Mutating a minibinder against a DUF4783 protein

The starting design is a helical minibinder of 86 residues that lays its second and fourth helices against the strands of its target, a DUF4783 domain-containing protein from Cytophagales. All structures and binding outcomes here are computed predictions, with no experiment behind them.

Target sequence: MLKFFYVLLPVSLLLCAQQATAQTPPPVLQAFSSAFGKGDTAGLNSLLHEEVELVERGKSGTYQRQVVAGKLADFFRANPPAGFQLRHQGSSADGQLYAIGQLTTQSGSSVKVLIRARALPGNQYKIIKLDLL

Starting binder sequence: DEREELERILRELRRLVEGGKVEEARRFLKENAEEMKEVILMFFKAHNIDGSGEEEREKYFDSLSDEEFLEVMREILRIMEAYLQQ

Computed backbone of the complex, before any changes:
């Protein structure tokens, strides 16, 4: 009965976490994990918002989705993926989702990935930011 | 060694937060902020909060109520766990 605590604080997140032990990611994150782990840039393009902030090794920019898909294709050519594992997910302000995961490359290296997604009309989430760390 | 240091920090911060030791947790965060910097910056990036300067990050944490601080620390602990996984 802690309803008053609800609104501006992440109490709804807290209540969800306390009541649900579900580890199933939201659909957008499941699709991202599958596509990113396979280097599937066509699948990734469908998950991107029309404009996406991409951060690569400290270099940042906001690009149209097609440009980001092309940059990810270049990234996968240089870093052939072996798999991707989602390590943590949460919610942020304004109803956005975030996730932290790890790409393992075929050479055995790893890249940490931070994802942020926003809800669009129609209960659809699209990726608005990617950090390749 | 850096990994071992972060694992030590994770264990102690978790102990303080789960014990509701807010004042001790605030002090511990300040004392270990440099070692935790990458994790703290991931938290700020995840929430679209400007954390470019150390003073801005400290001001953010100082602005939190005790209840808010503990909730933020629980999230930072989860991010730290994710950061340490291979």
């Amino acid at each position: 009965m802690l309803k008053f605590f609800y609104v501006l604080l992440p109490v709804s997140l807290l209540l969800c976490a306390q009541q649900a032990t579900a580890q199933t990611p939201p659909p957008v994150l499941q699709a991202f994990s599958s596509a990113f782990g396979k280097g599937d840039t066509a699948g990734l393009n469908s998950l991107l918002h029309e404009e996406v902030e991409l951060v690569e090794r400290g270099k940042s920019g906001t690009y149209q989705r097609q440009v980001v898909a092309g940059k990810l294709a270049d990234f996968f050519r240089a870093n052939p993926p072996a798999g991707f594992q989602l390590r943590h997910q949460g919610s942020s302000a304004d109803g956005q989702l975030y996730a932290i995961g790890q790409l393992t490359t075929q050479s055995g290296s790893s890249v940490k990935v931070l994802i942020r997604a926003r809800a669009l009309p129609g209960n659809q989430y699209k990726i608005i930011k990617l950090d390749l760390l | 060694d850096e990994r071992e240091e972060l694992e030590r920090i994770l264990r102690e911060l978790r102990r303080l937060v789960e014990g509701g030791k807010v004042e001790e947790a605030r002090r511990f965060l300040k004392e270990n902020a440099e070692e935790m910097k990458e994790v703290i910056l991931m938290f700020f990036k995840a929430h679209n909060i400007d954390g470019s300067g150390e003073e801005e990050r400290e001001k953010y944490f100082d602005s939190l109520s005790d209840e808010e601080f503990l909730e933020v620390m629980r999230e930072i602990l989860r991010i730290m766990e994710a950061y340490l996984q291979q």

From helix 2, binder Met42 rests on target Ile100 and Leu133, while binder Lys45 forms a salt bridge with target Asp131. Target Tyr98 meets both helices, through binder Ala46, Glu75 and Ile79, and the binder's tail lies along target Arg87. Every mutation is in the binder. Each variant is made from the running best, initially the starting design, and its mutations are carried forward only if it improves on that design.

Q: Binder Gln86, the last residue, has a backbone hydrogen bond with target Arg87. Is p.Gln86Asp predicted to make the binder stickier?

A: No, it is predicted to be about equally sticky, so Gln86 stays. Asp86 only grazes target Arg87 and Gln102. An acid could pair with arginine, but a chain end may be too mobile to hold such a pair.

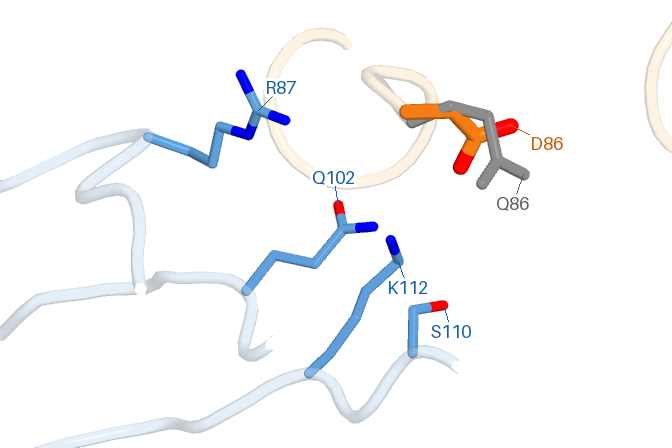
The p.Gln86Asp site, with the old side chain gray, the new one orange, and target Arg87, Gln102, Ser110 and Lys112 blue. Only one of the repeated predictions is pictured each time, with dashes for its possible hydrogen bonds; the discussion ignores those that don't recur across predictions.

Q: Binder Met42 lies on target Ile100 and Leu133, binder Arg78 on target His88, and binder Gln85 on target Arg87. Is predicted complex formation favoured or disfavoured by p.Met42Ile, p.Arg78Leu and p.Gln85Trp together?

A: Strongly disfavoured, and no reliable complex is modelled. Branched isoleucine may lack methionine's reach across the hydrophobic patch, but any of the three mutations could be responsible.

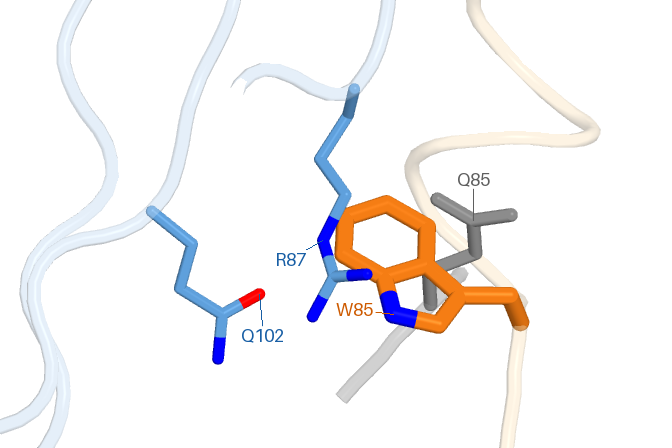
The p.Gln85Trp mutation, overlaid on the earlier pose, with target Arg87 and Gln102.

Q: Binder Glu68, in helix 4, has no lasting contact with the target. Does p.Glu68Pro leave the target bound more firmly in the prediction?

A: No, less firmly, as modelled. Pro68 makes no lasting contact either, so contacts do not explain the loss. Glutamate may help through the binder's own structure or charge.

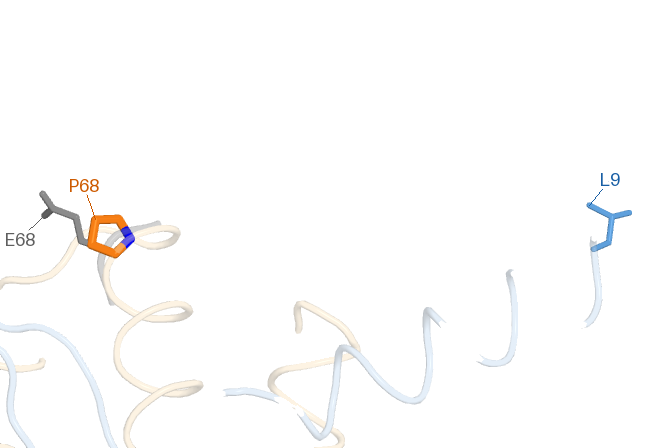
The p.Glu68Pro site with target Leu9.

Q: Binder Ala46, Arg78 and Tyr83 touch target Tyr98, His88 and Lys112, respectively. Are p.Ala46Arg, p.Arg78Phe and p.Tyr83Gln expected to make the binder stickier?

A: No, it is predicted to be far less sticky, and its placement becomes uncertain. A long, charged arginine may not fit where alanine sits, although its effect cannot be separated from the other two.

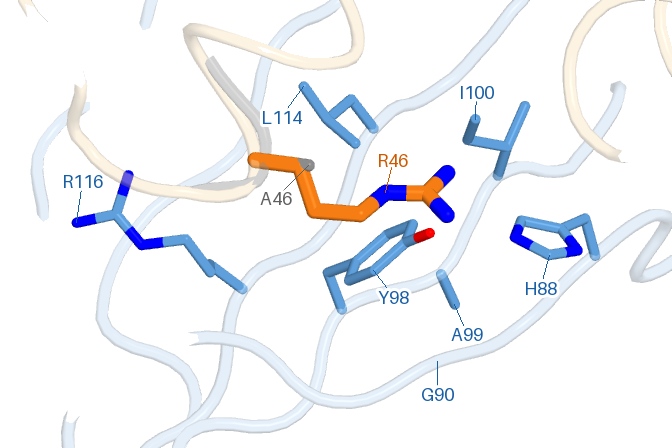
The p.Ala46Arg mutation, overlaid on the earlier pose, with target residues including Tyr98, Ile100 and Arg116.

Q: Binder Ala46 meets target Tyr98, binder Glu71 meets target Leu14, and binder Gln86 has its backbone hydrogen bond with target Arg87. Do p.Ala46Tyr, p.Glu71Arg and p.Gln86Arg favour or disfavour the modelled complex?

A: They heavily disfavour it, leaving no dependable predicted arrangement. Crowding at position 46 is plausible, as is repulsion between the added arginines and the target's basic residues. Neither is isolated here.

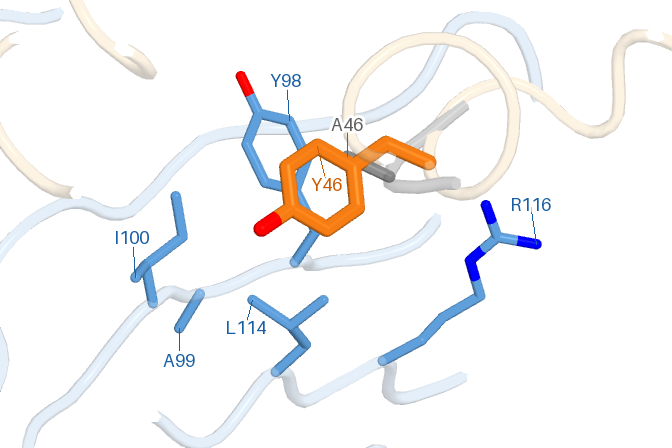
The p.Ala46Tyr site with target Tyr98, Ala99, Ile100, Leu114 and Arg116.

Q: Binder Glu67 brushes target Phe5, binder Glu75 lies against target Tyr98 and hydrogen bonds to it, and binder Gln86 bonds with target Arg87. Is the target predicted to be held more firmly after p.Glu67Met, p.Glu75Ala and p.Gln86Tyr?

A: No, much less firmly, and the prediction settles on no clear binding mode. Alanine cannot supply glutamate's hydrogen bond to target Tyr98, which makes it a reasonable suspect among the three.

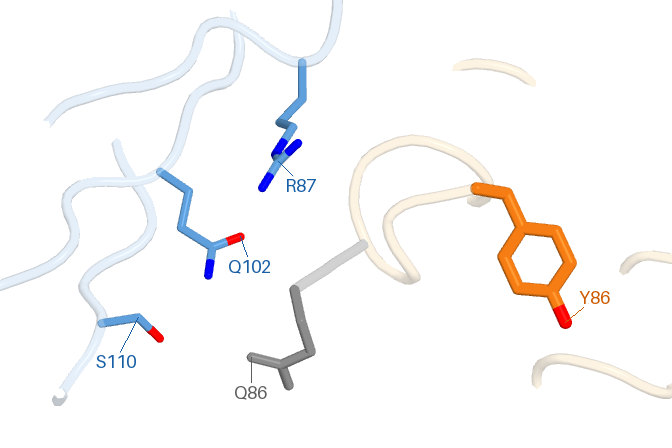
The p.Gln86Tyr mutation, overlaid on the earlier pose, with target Arg87, Gln102 and Ser110.

Q: Binder Glu71, in helix 4, leans on target Leu14. Does p.Glu71Leu make the modelled binder stickier?

A: No, it is predicted to be far less sticky and cannot be placed reliably. Pairing leucine with leucine sounds sensible, so the old contact does not explain this. The glutamate's charge or polarity may matter more than what it touches.

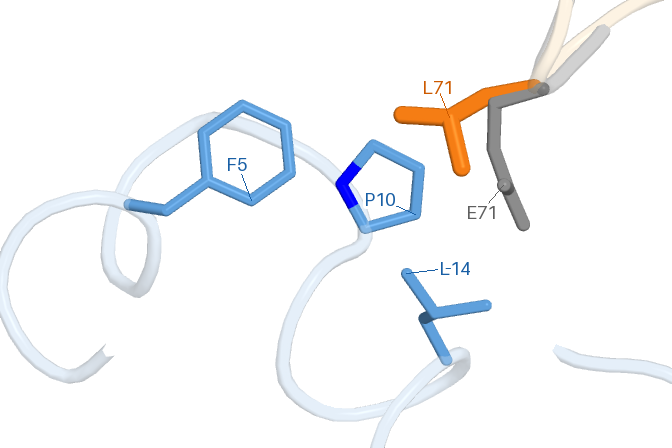
The p.Glu71Leu mutation, overlaid on the earlier pose, with target Phe5, Pro10 and Leu14.

Q: Binder Gln85, in the tail, rests against target Arg87. Is predicted complex formation favoured or disfavoured by p.Gln85Tyr?

A: Strongly disfavoured in the prediction. The binder shifts, and Tyr85 only skims target Arg87. Aromatic rings can stack on arginine, but this spot seems to suit a slimmer polar side chain.

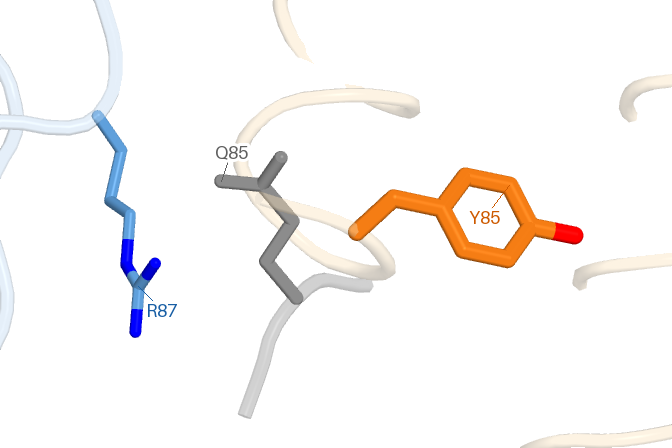
The p.Gln85Tyr site with target Arg87.

Q: Binder Met42 covers target Ile100 and Leu133. Is p.Met42Lys expected to leave the target more firmly bound?

A: No, predicted binding is far weaker, with no trustworthy placement. Lysine is long and flexible like methionine, but burying its charged tip against two hydrophobic residues is probably costly.

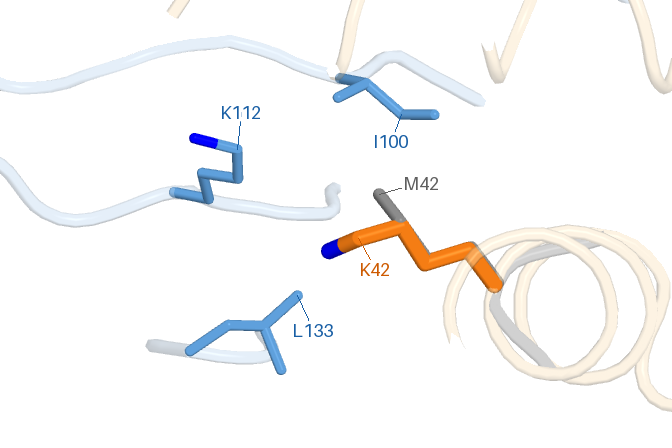
The p.Met42Lys mutation, overlaid on the earlier pose, with target Ile100, Lys112 and Leu133.

Q: Binder Glu67 grazes target Phe5, while binder Arg78 and Gln85 lie against target His88 and Arg87, respectively. Are p.Glu67Asp, p.Arg78Tyr and p.Gln85His predicted to make the binder stickier?

A: No, far less sticky, and no convincing complex is computed. A ring at position 85 may again be unwelcome, as tyrosine is on its own, though the other mutations could contribute.

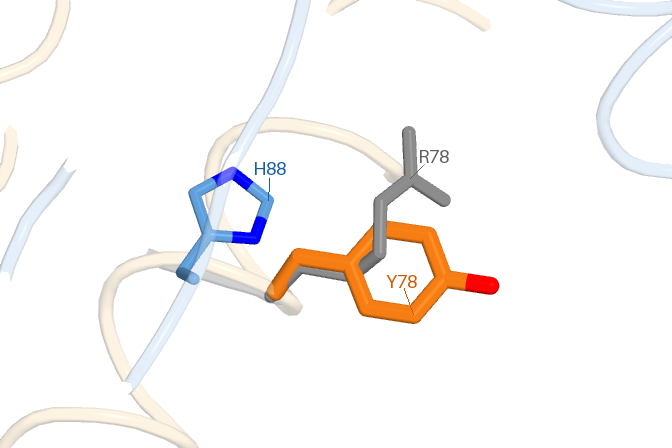
The p.Arg78Tyr mutation, overlaid on the earlier pose, with target His88.

Q: Binder Ala46 touches target Tyr98, binder Glu68 has no regular partner, and binder Gln85 touches target Arg87. Do p.Ala46Leu, p.Glu68Ala and p.Gln85Asn favour or disfavour the predicted complex?

A: They disfavour it, although a bound arrangement is still predicted. Leu46 reaches target Tyr98 and Ile100, and Asn85 stays against target Arg87. Binder Met42 trades target Ile100 for Leu114, binder Glu75 gains a hydrogen bond to target His88, and binder Ala82 gains target Ile100. Meanwhile binder Lys45 leaves target Leu114, and binder Gln86 loses its bond with target Arg87. The larger leucine may displace its neighbours, but the cause is not isolated. New contacts need not add up to a better interface.

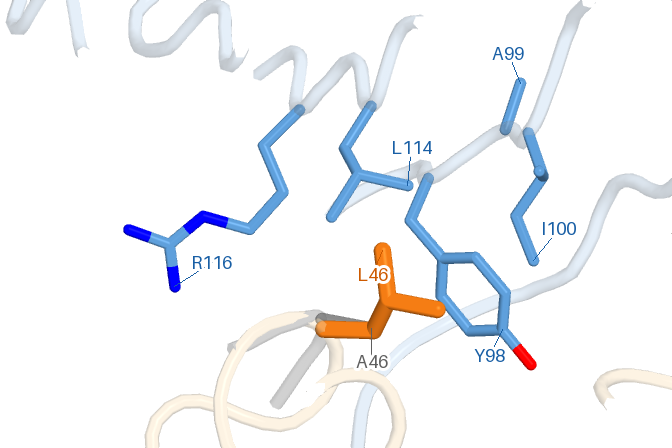
The p.Ala46Leu site with target Tyr98, Ala99, Ile100, Leu114 and Arg116.

Q: Binder Val22 has no persistent target contact, binder His47 meets target Ser92, and binder Ala82 meets target Arg87. Do p.Val22Ala, p.His47Asn and p.Ala82Glu give a firmer predicted hold?

A: No, the predicted hold is much weaker and the docking uncertain. Glutamate might be too large for position 82 despite the nearby arginine, or the smaller residues at 22 and 47 might give up useful packing.

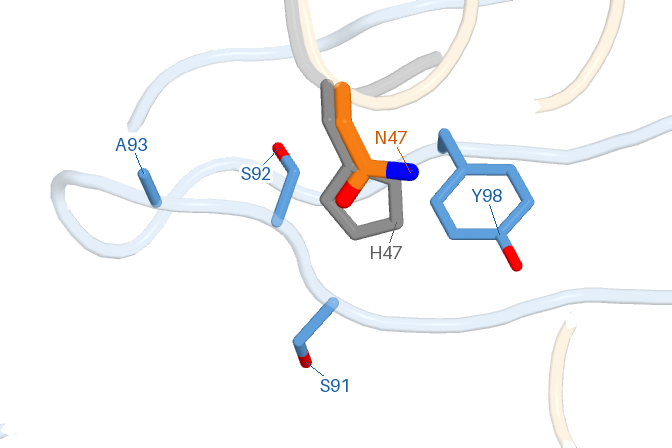
The p.His47Asn mutation, overlaid on the earlier pose, with target Ser91, Ser92, Ala93 and Tyr98.

Q: Binder Glu68 does not consistently touch the target. Is p.Glu68Met expected to make the binder stickier?

A: No, it is predicted to be far less sticky, with no settled position. Contacts again offer no explanation. Proline, alanine and methionine here all occur in poorer variants, and the last two suit helices, so losing the acid may be the shared problem.

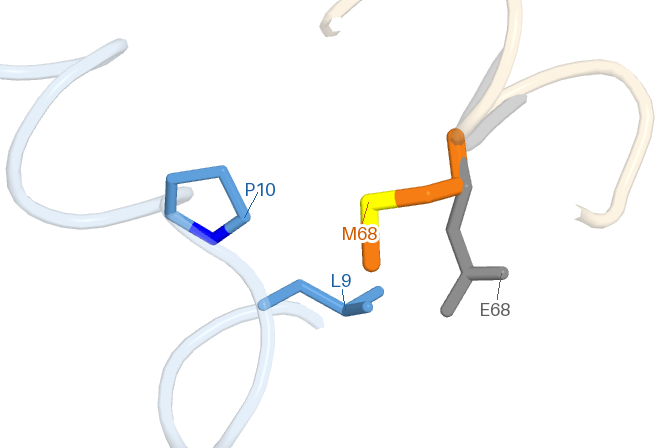
The p.Glu68Met mutation, overlaid on the earlier pose, with target Leu9 and Pro10.

Q: Binder Ala46 sets its methyl group against target Tyr98. Is modelled complex formation favoured or disfavoured by p.Ala46His alone?

A: Strongly disfavoured, and no credible complex is predicted. This time the loss belongs to position 46. Together with the arginine, tyrosine and leucine variants, it suggests that helix 2 approaches the strands too closely to take a large side chain comfortably.

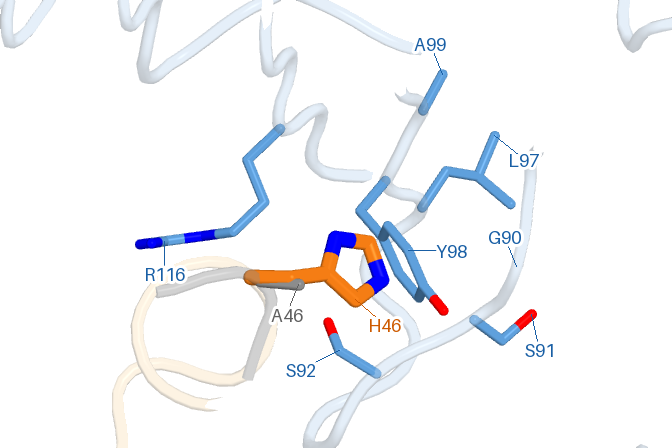
The p.Ala46His mutation, overlaid on the earlier pose, with target residues including Ser92, Tyr98 and Arg116.

Q: Binder Glu67, in helix 4, makes glancing contact with target Phe5. Does p.Glu67Gln leave the target more firmly bound in the prediction?

A: No, about as firmly, as modelled, so the starting design remains the running best. Gln67 has no lasting target contact, suggesting that neither the charge nor that light touch contributes much.

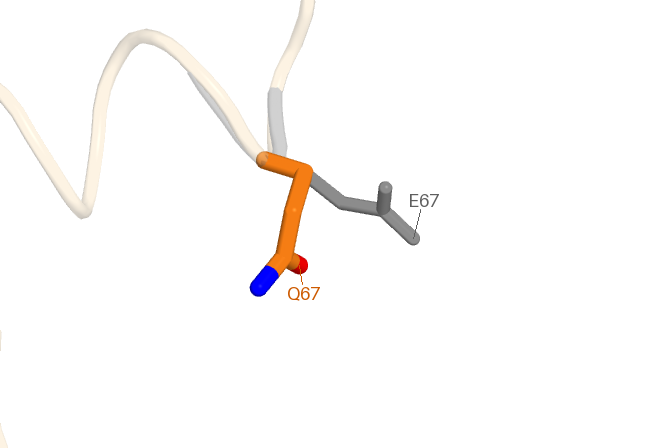
The p.Glu67Gln site, with the old binder overlaid on the new pose and no target residue near enough to draw.

Q: Binder Asn48, in the loop after helix 2, lies against target Arg116, while binder Glu71 and Gln85 touch target Leu14 and Arg87, respectively. Are p.Asn48Trp, p.Glu71Tyr and p.Gln85Trp predicted to make the binder stickier?

A: No, much less sticky, with no well-defined modelled complex. Single mutations at 71 and 85 are already costly, so this result says little about tryptophan at 48.

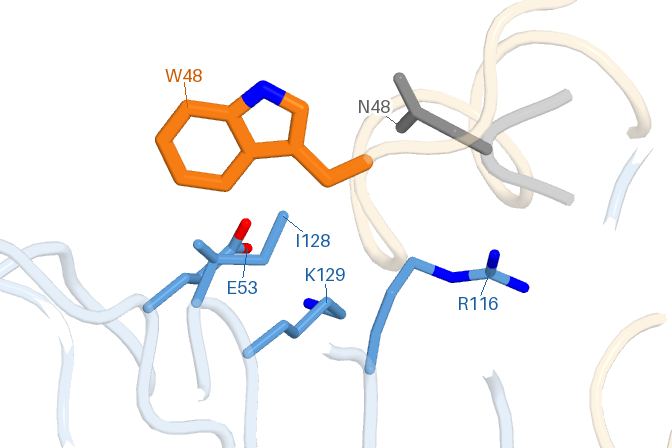
The p.Asn48Trp site with target Glu53, Arg116, Ile128 and Lys129.

Q: Binder Lys45 lies along target Leu114, with a backbone hydrogen bond to target Arg116 and a salt bridge to target Asp131. Binder Ala46 touches target Tyr98, and binder Glu67 skims target Phe5. Do p.Lys45Arg, p.Ala46Glu and p.Glu67Phe favour or disfavour the predicted complex?

A: They sharply disfavour it, and the computed placement is unreliable. Arginine keeps the charge at 45 but changes the shape. Enlarging Ala46 could account for the loss by itself, so arginine's own effect is unknown.

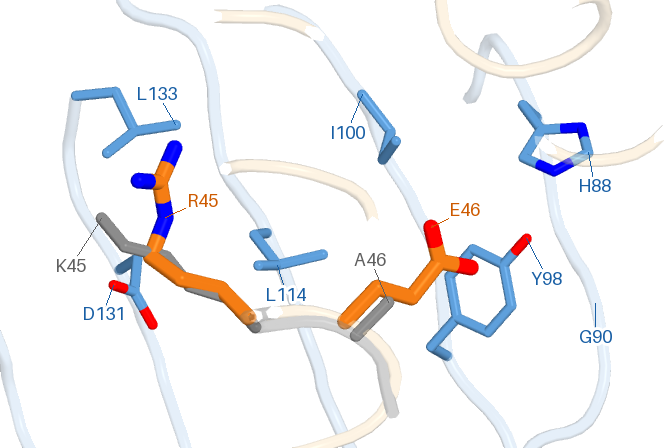
The p.Ala46Glu and p.Lys45Arg mutations, overlaid on the earlier pose, with target residues including Tyr98, Leu114 and Asp131.

Q: Binder Tyr83, near the end of helix 4, rests against target Lys112. Is p.Tyr83Leu expected to leave the target bound more firmly?

A: Yes, predicted binding is firmer, and this variant becomes the running best. Leu83 still meets target Lys112, so no new partner explains the gain. Leucine may fit the lysine's hydrocarbon stem more neatly, or steady the helix.

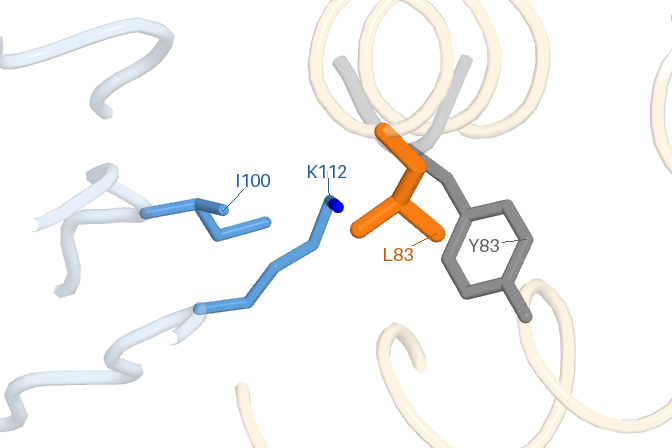
The p.Tyr83Leu site with target Ile100 and Lys112.

Q: In the design carrying Leu83, the next sites are binder Asn48, against target Arg116, its loop neighbour Ile49, without a regular target partner, and binder Arg78, against target His88. Do p.Asn48Gly, p.Ile49Leu and p.Arg78Lys make the modelled binder stickier?

A: Yes, it is predicted to be stickier, and all three mutations are kept. Gly48 only brushes target Arg116, Leu49 still lacks a partner, and Lys78 stays on target His88. Binder Asp50 gains a salt bridge with target Lys129, while also nearing the like-charged target Glu53, and binder Gln85 gains a backbone hydrogen bond with target Lys112. Glycine may let the loop bend to present Asp50, but no single mutation can be credited.

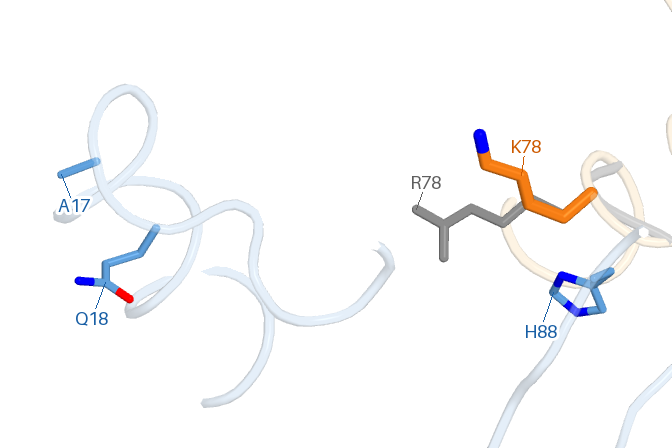
The p.Arg78Lys site with target Ala17, Gln18 and His88.

The best design overall combines p.Asn48Gly, p.Ile49Leu, p.Arg78Lys and p.Tyr83Leu. It is predicted to bind better than the start, and its interface is modelled with confidence.

Final binder sequence: DEREELERILRELRRLVEGGKVEEARRFLKENAEEMKEVILMFFKAHGLDGSGEEEREKYFDSLSDEEFLEVMREILKIMEALLQQ

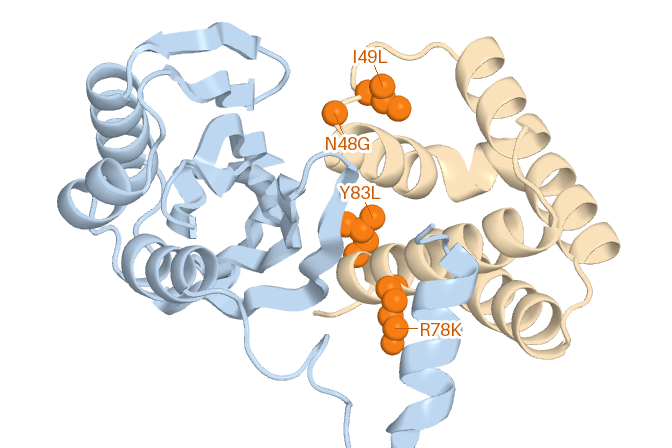
The whole final complex, with the target pale blue, the binder pale orange, and side chains that differ from the start as orange spheres.

Against this target, the predictions favour a hydrophobic centre with a polar rim. Binder Met42 covers target Ile100, Leu114 and Leu133, binder Ile79 and Ala82 close around target Ile100, and the small binder Ala46 fits against target Tyr98. Around them, the modelled interface uses a positive side chain at binder 45 for target Asp131, an acid at binder 50 for target Lys129, and a hydrogen-bonding glutamate at binder 75 for target Tyr98. Binder His47 meets target Ser92, and a long basic residue at binder 78 meets target His88. These rim roles rest mainly on the structures, since none is tested alone.

The predictions also favour leucine over tyrosine at binder 83, glutamine at 85, and Gly48, Leu49 and Lys78 as a set, while tolerating glutamine at 67 and aspartate at 86. They argue against a charge at binder 42, bulk at 46 and rings at 85, and against replacing Glu68 or Glu71, which appear to matter more than their contacts suggest.